The target is a transcriptional regulator domain protein from the Acinetobacter calcoaceticus/baumannii complex.

Target sequence: MGSLYEYFKNKEEIYDAMNHYFVSEILDMIKELTPTILELELEPVIEMIFYTFSDLLKKNNDRYLTVLRYAGELQYDKYIPKIEQALMEVIMKYMMHNPKYLKINNLPVITYICINSGIFNVARHLILPNPFISFDEMVQGLTTMIMSYINTEMAKSEDQS

Starting minibinder: SERDLADLLPMAKGLASVNRTIILLAEDESEDEELDEDIEEAEDLIEELEELIDRIESADDEDDEEELEEEFEDLFDRMWDAADRILSRR

Structure prediction before any mutation:
């Protein structure tokens, strides 16, 4: 009884530590990209974030993909808010650096919706064993959706002047 | 660059909204006295911006639009610097 309990407890601790390192690498990736992101147009920014994340997964021989599938299900609520917060901060900084977007009504709300849609779709795509669409197709669809939303809101703010 | 007062108002409101968001994110994790001081400065800058927004909304034909634009640009730079300090501590 005690040794079985300790076996499962130790397994959870190992997965939690691996998730922590995985999330830390994602947060480091976002920090490292930030100076480049500030100088780009928005569409390339969106694509750069997704494909740099994809490269991070490939570089580690899918090790983090395996961890995400097991420990992510157990620890999802613990680590996803940290990624959400980091992306919110980068995008807020981006908007101040590219002030044409500041005219958009309710910009933080729009950004929150777009970031969470991106995180959810990536997490779902990585967890599913046989997704119906490729990662590239998902990224292109999300990028189109986000850019259409932003462009619509930009057009609304210009019409109200 | 050419800006008129009608474009300035939505930009000023957006700047306030973005900086409130940055402060809210930072306050959620604030246990650093220097960060708390930077947050307080950013809050003071938002109050200055709200006063400027009121002046822009109340502006008439006799108000100096160029002066309001210059005040906004100065306040924007100061708010940018404050936001950057907050975000760099994370």
């Amino acid at each position: 009884m005690g040794s079985l309990y300790e076996y499962f407890k130790n397994k959870e601790e190992i997965y939690d530590a691996m998730n922590h390192y995985f999330v830390s690498e994602i947060l480091d990736m976002i920090k490292e990209l930030t100076p480049t992101i500030l100088e780009l147009e928005l569409e390339p920014v969106i694509e750069m974030i997704f494909y740099t994340f994809s490269d991070l997964l490939k570089k580690n021989n899918d090790r983090y993909l395996t961890v995400l599938r097991y420990a992510g299900e157990l620890q999802y609520d613990k680590y996803i808010p940290k990624i959400e917060q980091a992306l919110m901060e980068v995008i807020m900084k981006y908007m101040m650096h590219n002030p044409k977007y500041l005219k958009i009504n309710n910009l933080p709300v729009i950004t929150y919706i777009c970031i969470n849609s991106g995180i959810f779709n990536v997490a779902r795509h990585l967890i599913l064993p046989n997704p119906f669409i490729s990662f590239d197709e998902m990224v292109q669809g999300l990028t189109t959706m986000i850019m259409s939303y932003i462009n619509t809101e930009m057009a609304k703010s210009e019409d109200q002047s | 660059s050419e800006r008129d007062l009608a474009d300035l108002l939505p930009m000023a409101k957006g700047l306030a909204s973005v900086n409130r968001t940055i402060i809210l994110l930072a306050e959620d994790e604030s246990e650093d006295e220097e960060l708390d001081e930077d947050i307080e400065e950013a809050e003071d800058l938002i109050e200055e911006l709200e006063e400027l927004i009121d002046r822009i909304e109340s502006a008439d034909d006799e108000d100096d639009e160029e002066e309001l634009e210059e005040e906004f640009e100065d306040l924007f730079d100061r708010m940018w610097d404050a936001a950057d300090r907050i975000l760099s501590r994370r």

Every structure and binding effect described here is a computer prediction, not a measurement.

Would D28->I + F76->Y change how the starting design binds? The binder's D28 has no lasting contact with the target, while its F76 rests against target M96, P99 and L102. Yes, it is predicted to bind more strongly, and this design becomes the baseline. I28 only grazes target Q85, but Y76 stays against M96 and hydrogen-bonds to its backbone. Tyrosine keeps the ring and adds a hydroxyl, a plausible source of the gain, though this pair alone cannot separate the mutations.

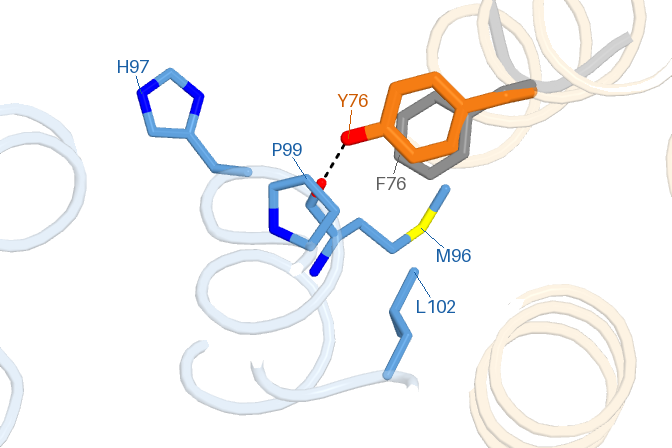
F76->Y beside target M96, H97, P99 and L102, with the old side chain in gray, the new one in orange and target residues in blue. In every panel, a dashed line is a polar contact in that particular model; the description keeps to bonds found in a majority of the models.

Is A6->P, at a first-helix binder residue with no steady hold on the target, an upgrade? No, it is a predicted sideways move, and the baseline stays. P6 meets the target's last residue, S161, and binder V18 reaches target L102. Chain ends are often mobile, so touching one may be worth little.

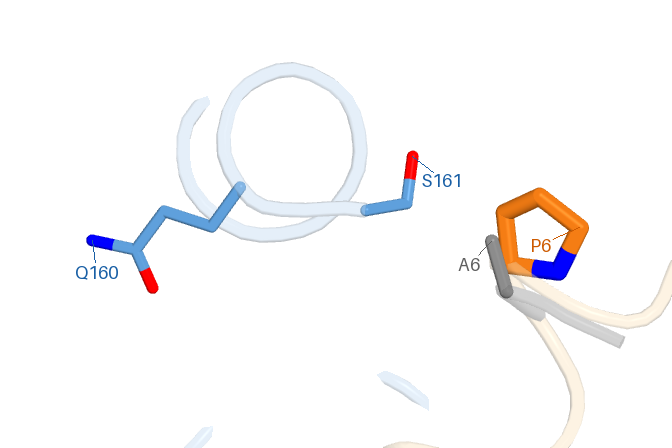
A6->P with target Q160 and S161.

M79, in the binder's third helix, only brushes target M96. After M79->W, is binding more or less avid? Much less avid, the prediction suggests. The binder no longer has a reliable placement on the target, perhaps because a bulky, rigid ring cannot fit where flexible methionine does.

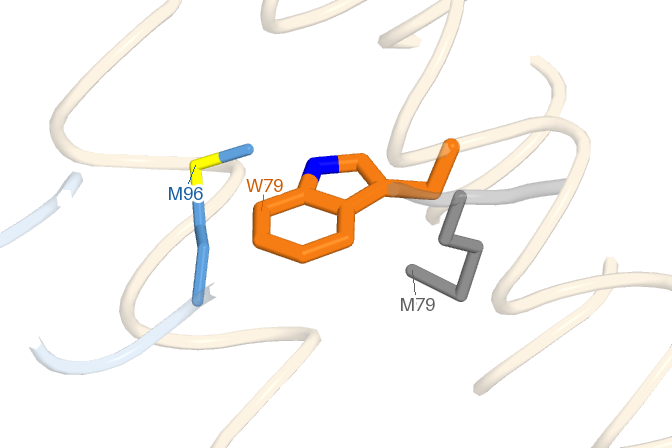
M79->W with target M96.

The binder's G14 lies just within reach of target L102, and its L87 leans on target E89 and K93. True or false: with G14->I + L87->K, it no longer binds as well as the baseline. True, predicted binding is far poorer, and no dependable complex emerges. Isoleucine may need room that glycine leaves free, and lysine would put a positive charge beside K93. Either could be responsible.

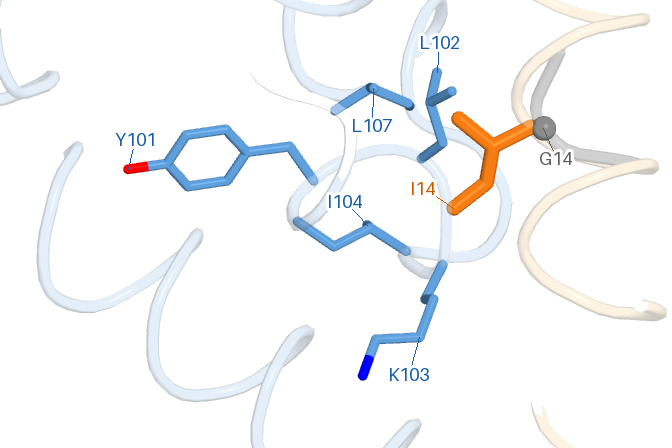
G14->I, with the variant laid onto the earlier pose, near target Y101, L102, K103, I104 and L107.

Would L25->Q make a difference, given that the binder's L25 nestles against target Q85, M88 and E89? Yes, the computed binding is much weaker, and the binder's position becomes uncertain. Glutamine is similar in size but polar, so leucine's greasy, branched end probably matters against M88 and the carbon stretches of its neighbors.

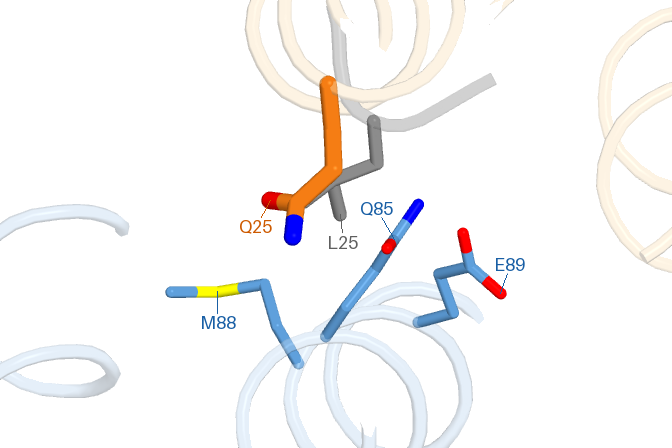
L25->Q with target Q85, M88 and E89.

The binder's D84 and R90 form salt bridges with target K93 and E89, respectively. Is D84->F + R90->E an upgrade? No, it is a large predicted downgrade. F84 lies against K93, E90 merely skims target K31, and both bridges are gone. Binder E29 gains a hydrogen bond to target Q85, but binder W80 loses K93 and H97, and binder A83 loses M96. Repulsion between E90 and the acidic E89 may contribute, although neither mutation is tested alone.

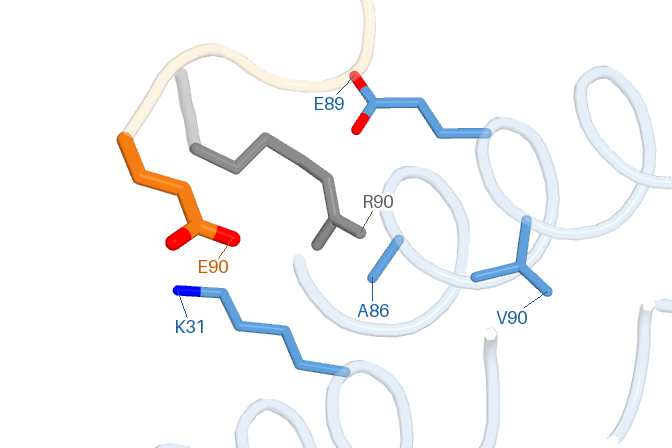
R90->E with target K31, A86, E89 and V90.

After V18->K, which replaces a binder valine seated on target M92 and M96, does the binder hold on more or less avidly? Far less avidly, by the prediction, which finds no trustworthy arrangement for the pair. Burying a charge against these methionines would strip it of water with little in return, the likely problem here.

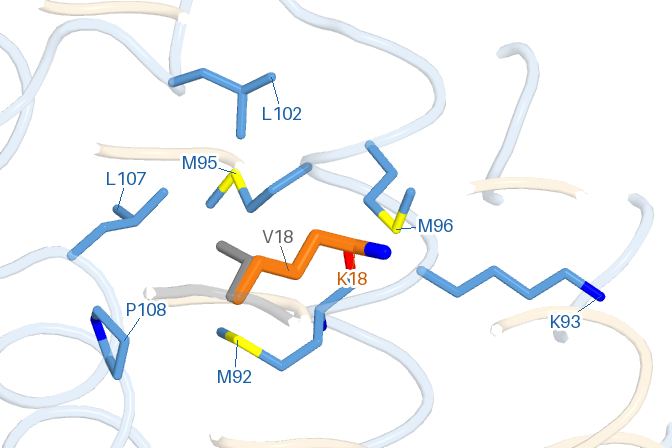
V18->K, with the variant laid onto the earlier pose, among target M92, K93, M95, M96, L102, L107 and P108.

One helical turn along, the binder's I22 also presses on target M92. True or false: with I22->Y, binding falls short of the baseline. True, it is expected to fall far short, and the binding mode is left unresolved. Tyrosine is longer and has a polar tip, so it may not fit a space suited to a compact hydrocarbon.

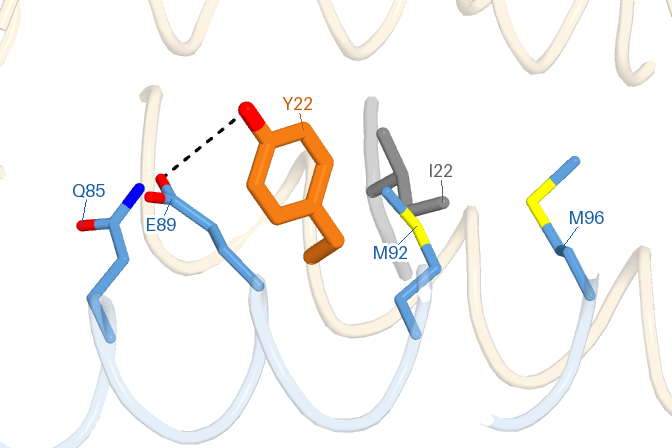
I22->Y with target Q85, E89, M92 and M96.

Would E29->T + M79->F alter binding? These binder residues make only glancing contact, E29 with target Q85 and M79 with target M96. Yes, binding is predicted to weaken. Both new residues touch just as lightly, while binder A83 slips off M96. A ring at position 79 may again be awkward, but T29 could share the blame.

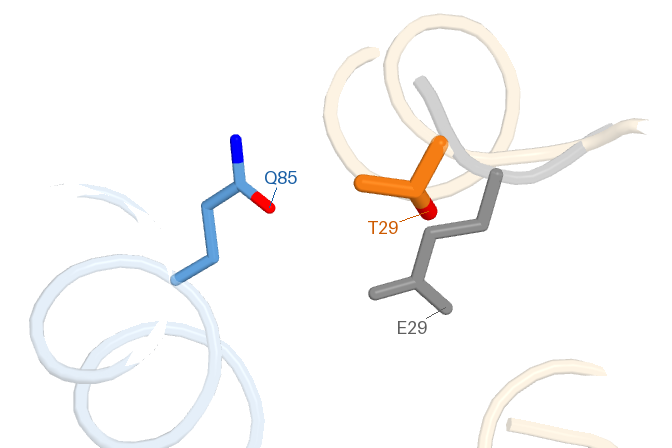
E29->T with target Q85.

Is L25->K + A83->L an upgrade? The binder's L25 covers target Q85, M88 and E89, and its small A83 sits on target M96. No, the modelled result is a steep downgrade, with no convincing docked structure. Losing L25 could be enough, as the glutamine design suggests, so this says little about leucine at 83.

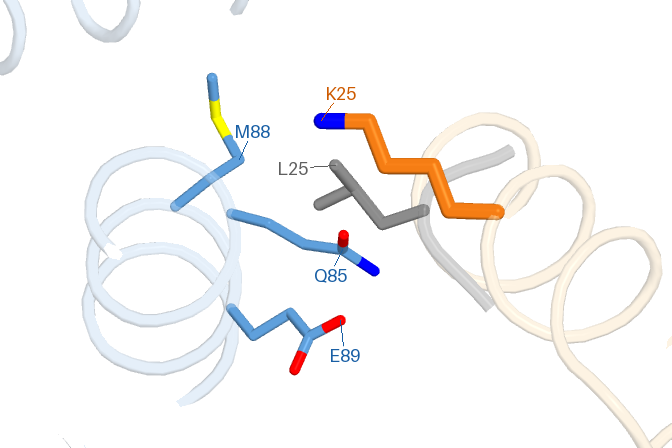
L25->K with target Q85, M88 and E89.

The binder's T21 contacts target M92 and P108, while its E29 hardly reaches target Q85. After T21->Y + E29->T, is binding more or less avid? Apparently neither; predicted binding is about unchanged, and the baseline is kept. Yet the binder shifts. Y21 hydrogen-bonds to target E84 and lies against it, M88, T111 and Y112. T29 meets target P81, K82 and Q85, hydrogen-bonding to the last. Meanwhile binder L15 leaves target M96 and L102, and binder V18 trades target M92 for M95 and L107. The gains seem only to offset the losses.

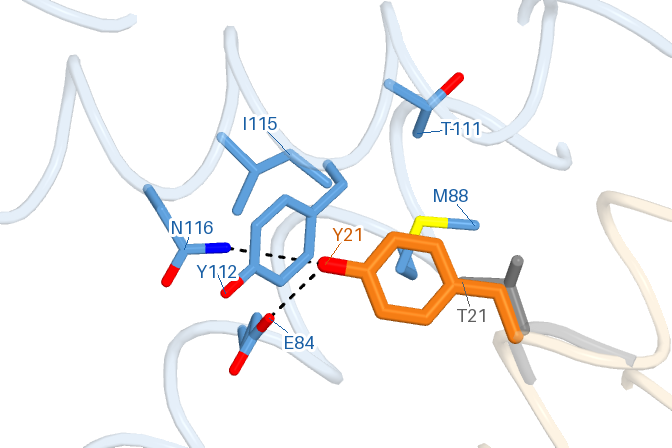
T21->Y, with the old binder laid onto the new pose, near target E84, M88, T111, Y112, I115 and N116.

True or false: L25->F + I28->V leaves the binder binding less well. Its L25 rests on target Q85, M88 and E89, and its I28 just grazes Q85. True, the predicted loss is large, and the complex cannot be placed with any certainty. Both mutations remain hydrophobic, which hints that position 25 needs leucine's shape as well as its greasiness, though V28 cannot be ruled out.

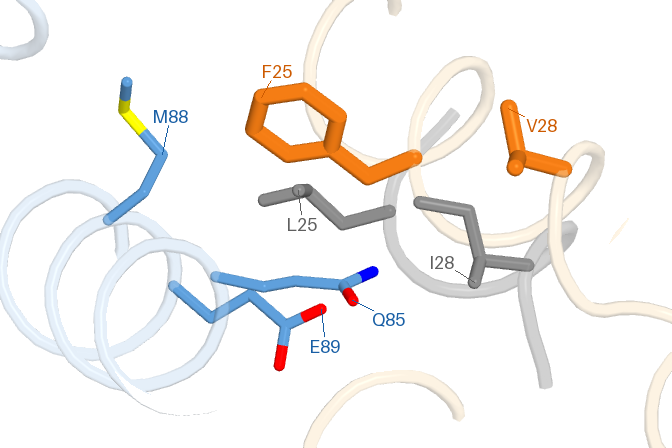
L25->F + I28->V with target Q85, M88 and E89.

Would N19->W, at a binder residue lying against target M96, change binding? Yes, it is expected to bind more weakly. W19 still touches M96, but binder L15 loses target L102. The large ring may nudge the first helix out of its best fit.

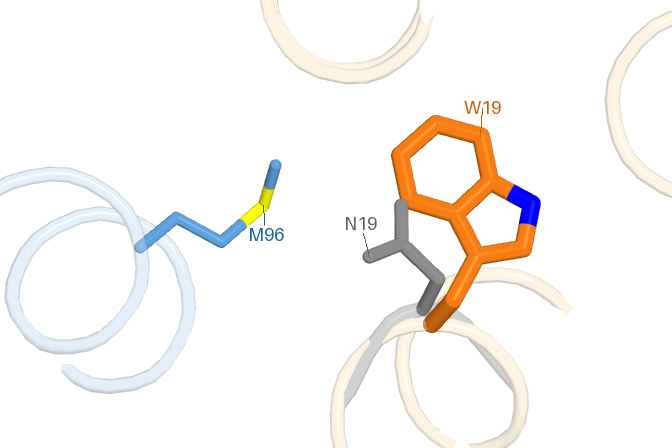
N19->W with target M96.

Is D4->N + N19->T an upgrade? The binder's D4, in its opening loop, makes no regular target contact, and its N19 lies against target M96. Yes, it is a predicted upgrade and becomes the baseline. N4 stays clear of the target, T19 only brushes M96, and binder V18 picks up target L102. A smaller residue at 19 might let the helix settle, but removing the charge at 4 could also help, and the contacts do not decide the matter.

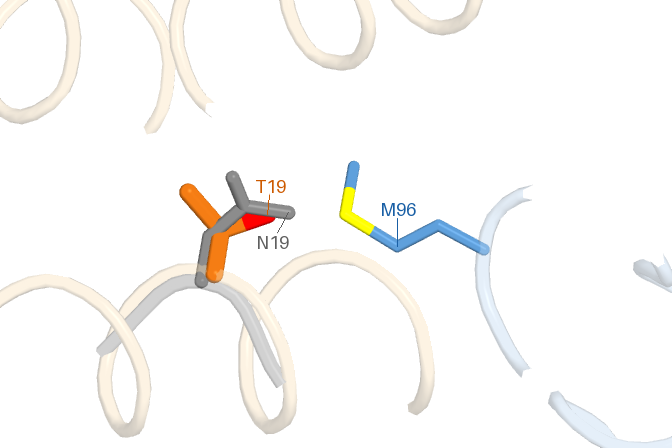
N19->T with target M96.

After I28->D, which restores the starting residue where the binder's isoleucine skims target Q85, is binding more or less avid? Neither, it seems; the computed binding is about the same, and the baseline keeps I28. D28 has no persistent contact, and binder R90 gains a backbone hydrogen bond with target K31. This suggests that the earlier gain from D28->I + F76->Y came mainly from the tyrosine.

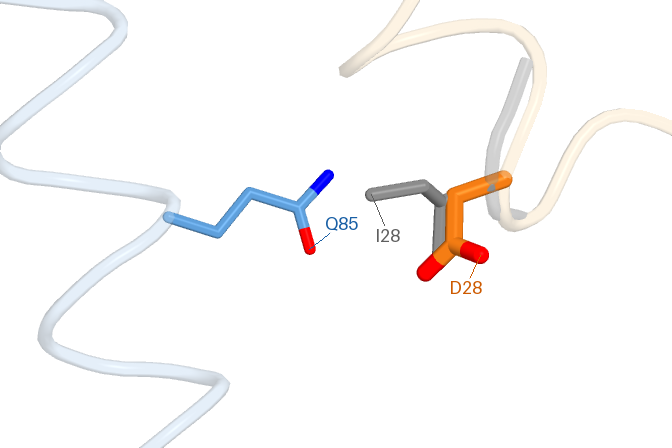
I28->D with target Q85.

The binder's W80 spreads over target K93, M96 and H97. True or false: with W80->V, the binder no longer binds as well as the baseline. False; it is predicted to bind far better, and this becomes the baseline. V80 keeps M96 and H97, and binder Y76 reaches target L102. Binder D84 exchanges its salt bridge to K93 for a hydrogen bond to H97. Tryptophan may have been propping the surfaces apart, with valine letting the third helix fit more snugly.

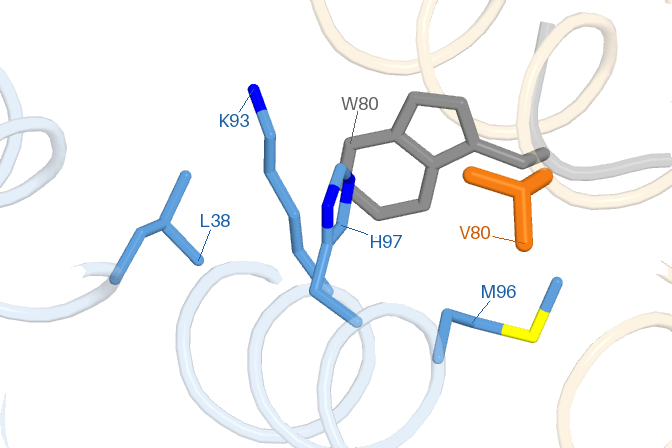
W80->V with target L38, K93, M96 and H97.

Would L15->R + D84->E change binding? The binder's L15 sits on target M96 and L102, and its D84 rests on and hydrogen-bonds to target H97. Yes, predicted binding is much weaker, with no credible bound structure. Arginine brings a charge to a hydrophobic patch, the likelier cause, though the longer glutamate could also disturb the bond to H97.

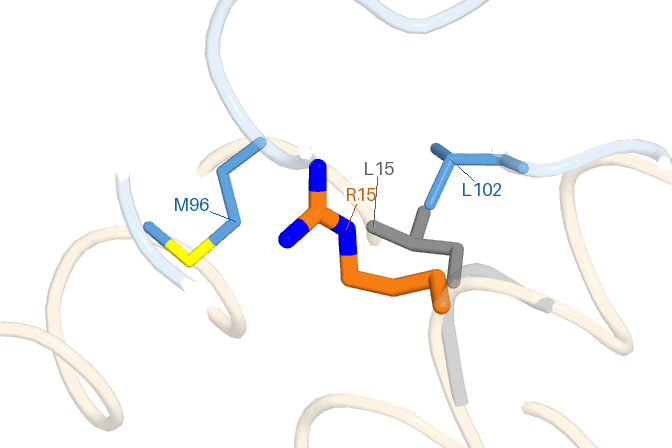
L15->R with target M96 and L102.

The best design overall carries D4->N + N19->T + D28->I + F76->Y + W80->V. It is predicted to bind far better than the start, with a confidently modelled interface.

Final sequence: SERNLADLLPMAKGLASVTRTIILLAEIESEDEELDEDIEEAEDLIEELEELIDRIESADDEDDEEELEEEFEDLYDRMVDAADRILSRR

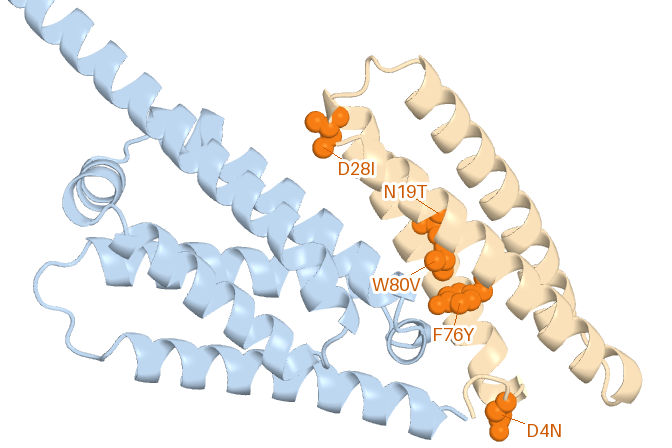
The final complex, with the target in pale blue, the binder in pale orange and the side chains that differ from the start as orange spheres.

The predictions favor a binder that covers the target's hydrophobic M88, M92, M96 and L102 with modestly sized aliphatic side chains: L15, V18, I22 and L25 from the first helix, and V80 from the third. They also favor tyrosine at binder position 76, where a ring rests on target P99 and L102 while a hydroxyl can reach the M96 backbone. Around this center, the best design lays P10 and M11 on target K103, S17 and T21 on target P108, and L87 on target E89 and K93. Its polar residues have matching partners, with binder D7 meeting target K103, D84 meeting H97 and R90 meeting E89, though none of these is tested alone.

The predictions argue against a charge at binder position 18 and probably 15, against replacing L25, and against large rings at 19, 22, 79 and 80. Keeping G14 small and R90 positive looks prudent, on the evidence of paired mutations only, while positions 6 and 28 appear tolerant. On this target, computed binding tends to reward a close fit more than a bigger side chain.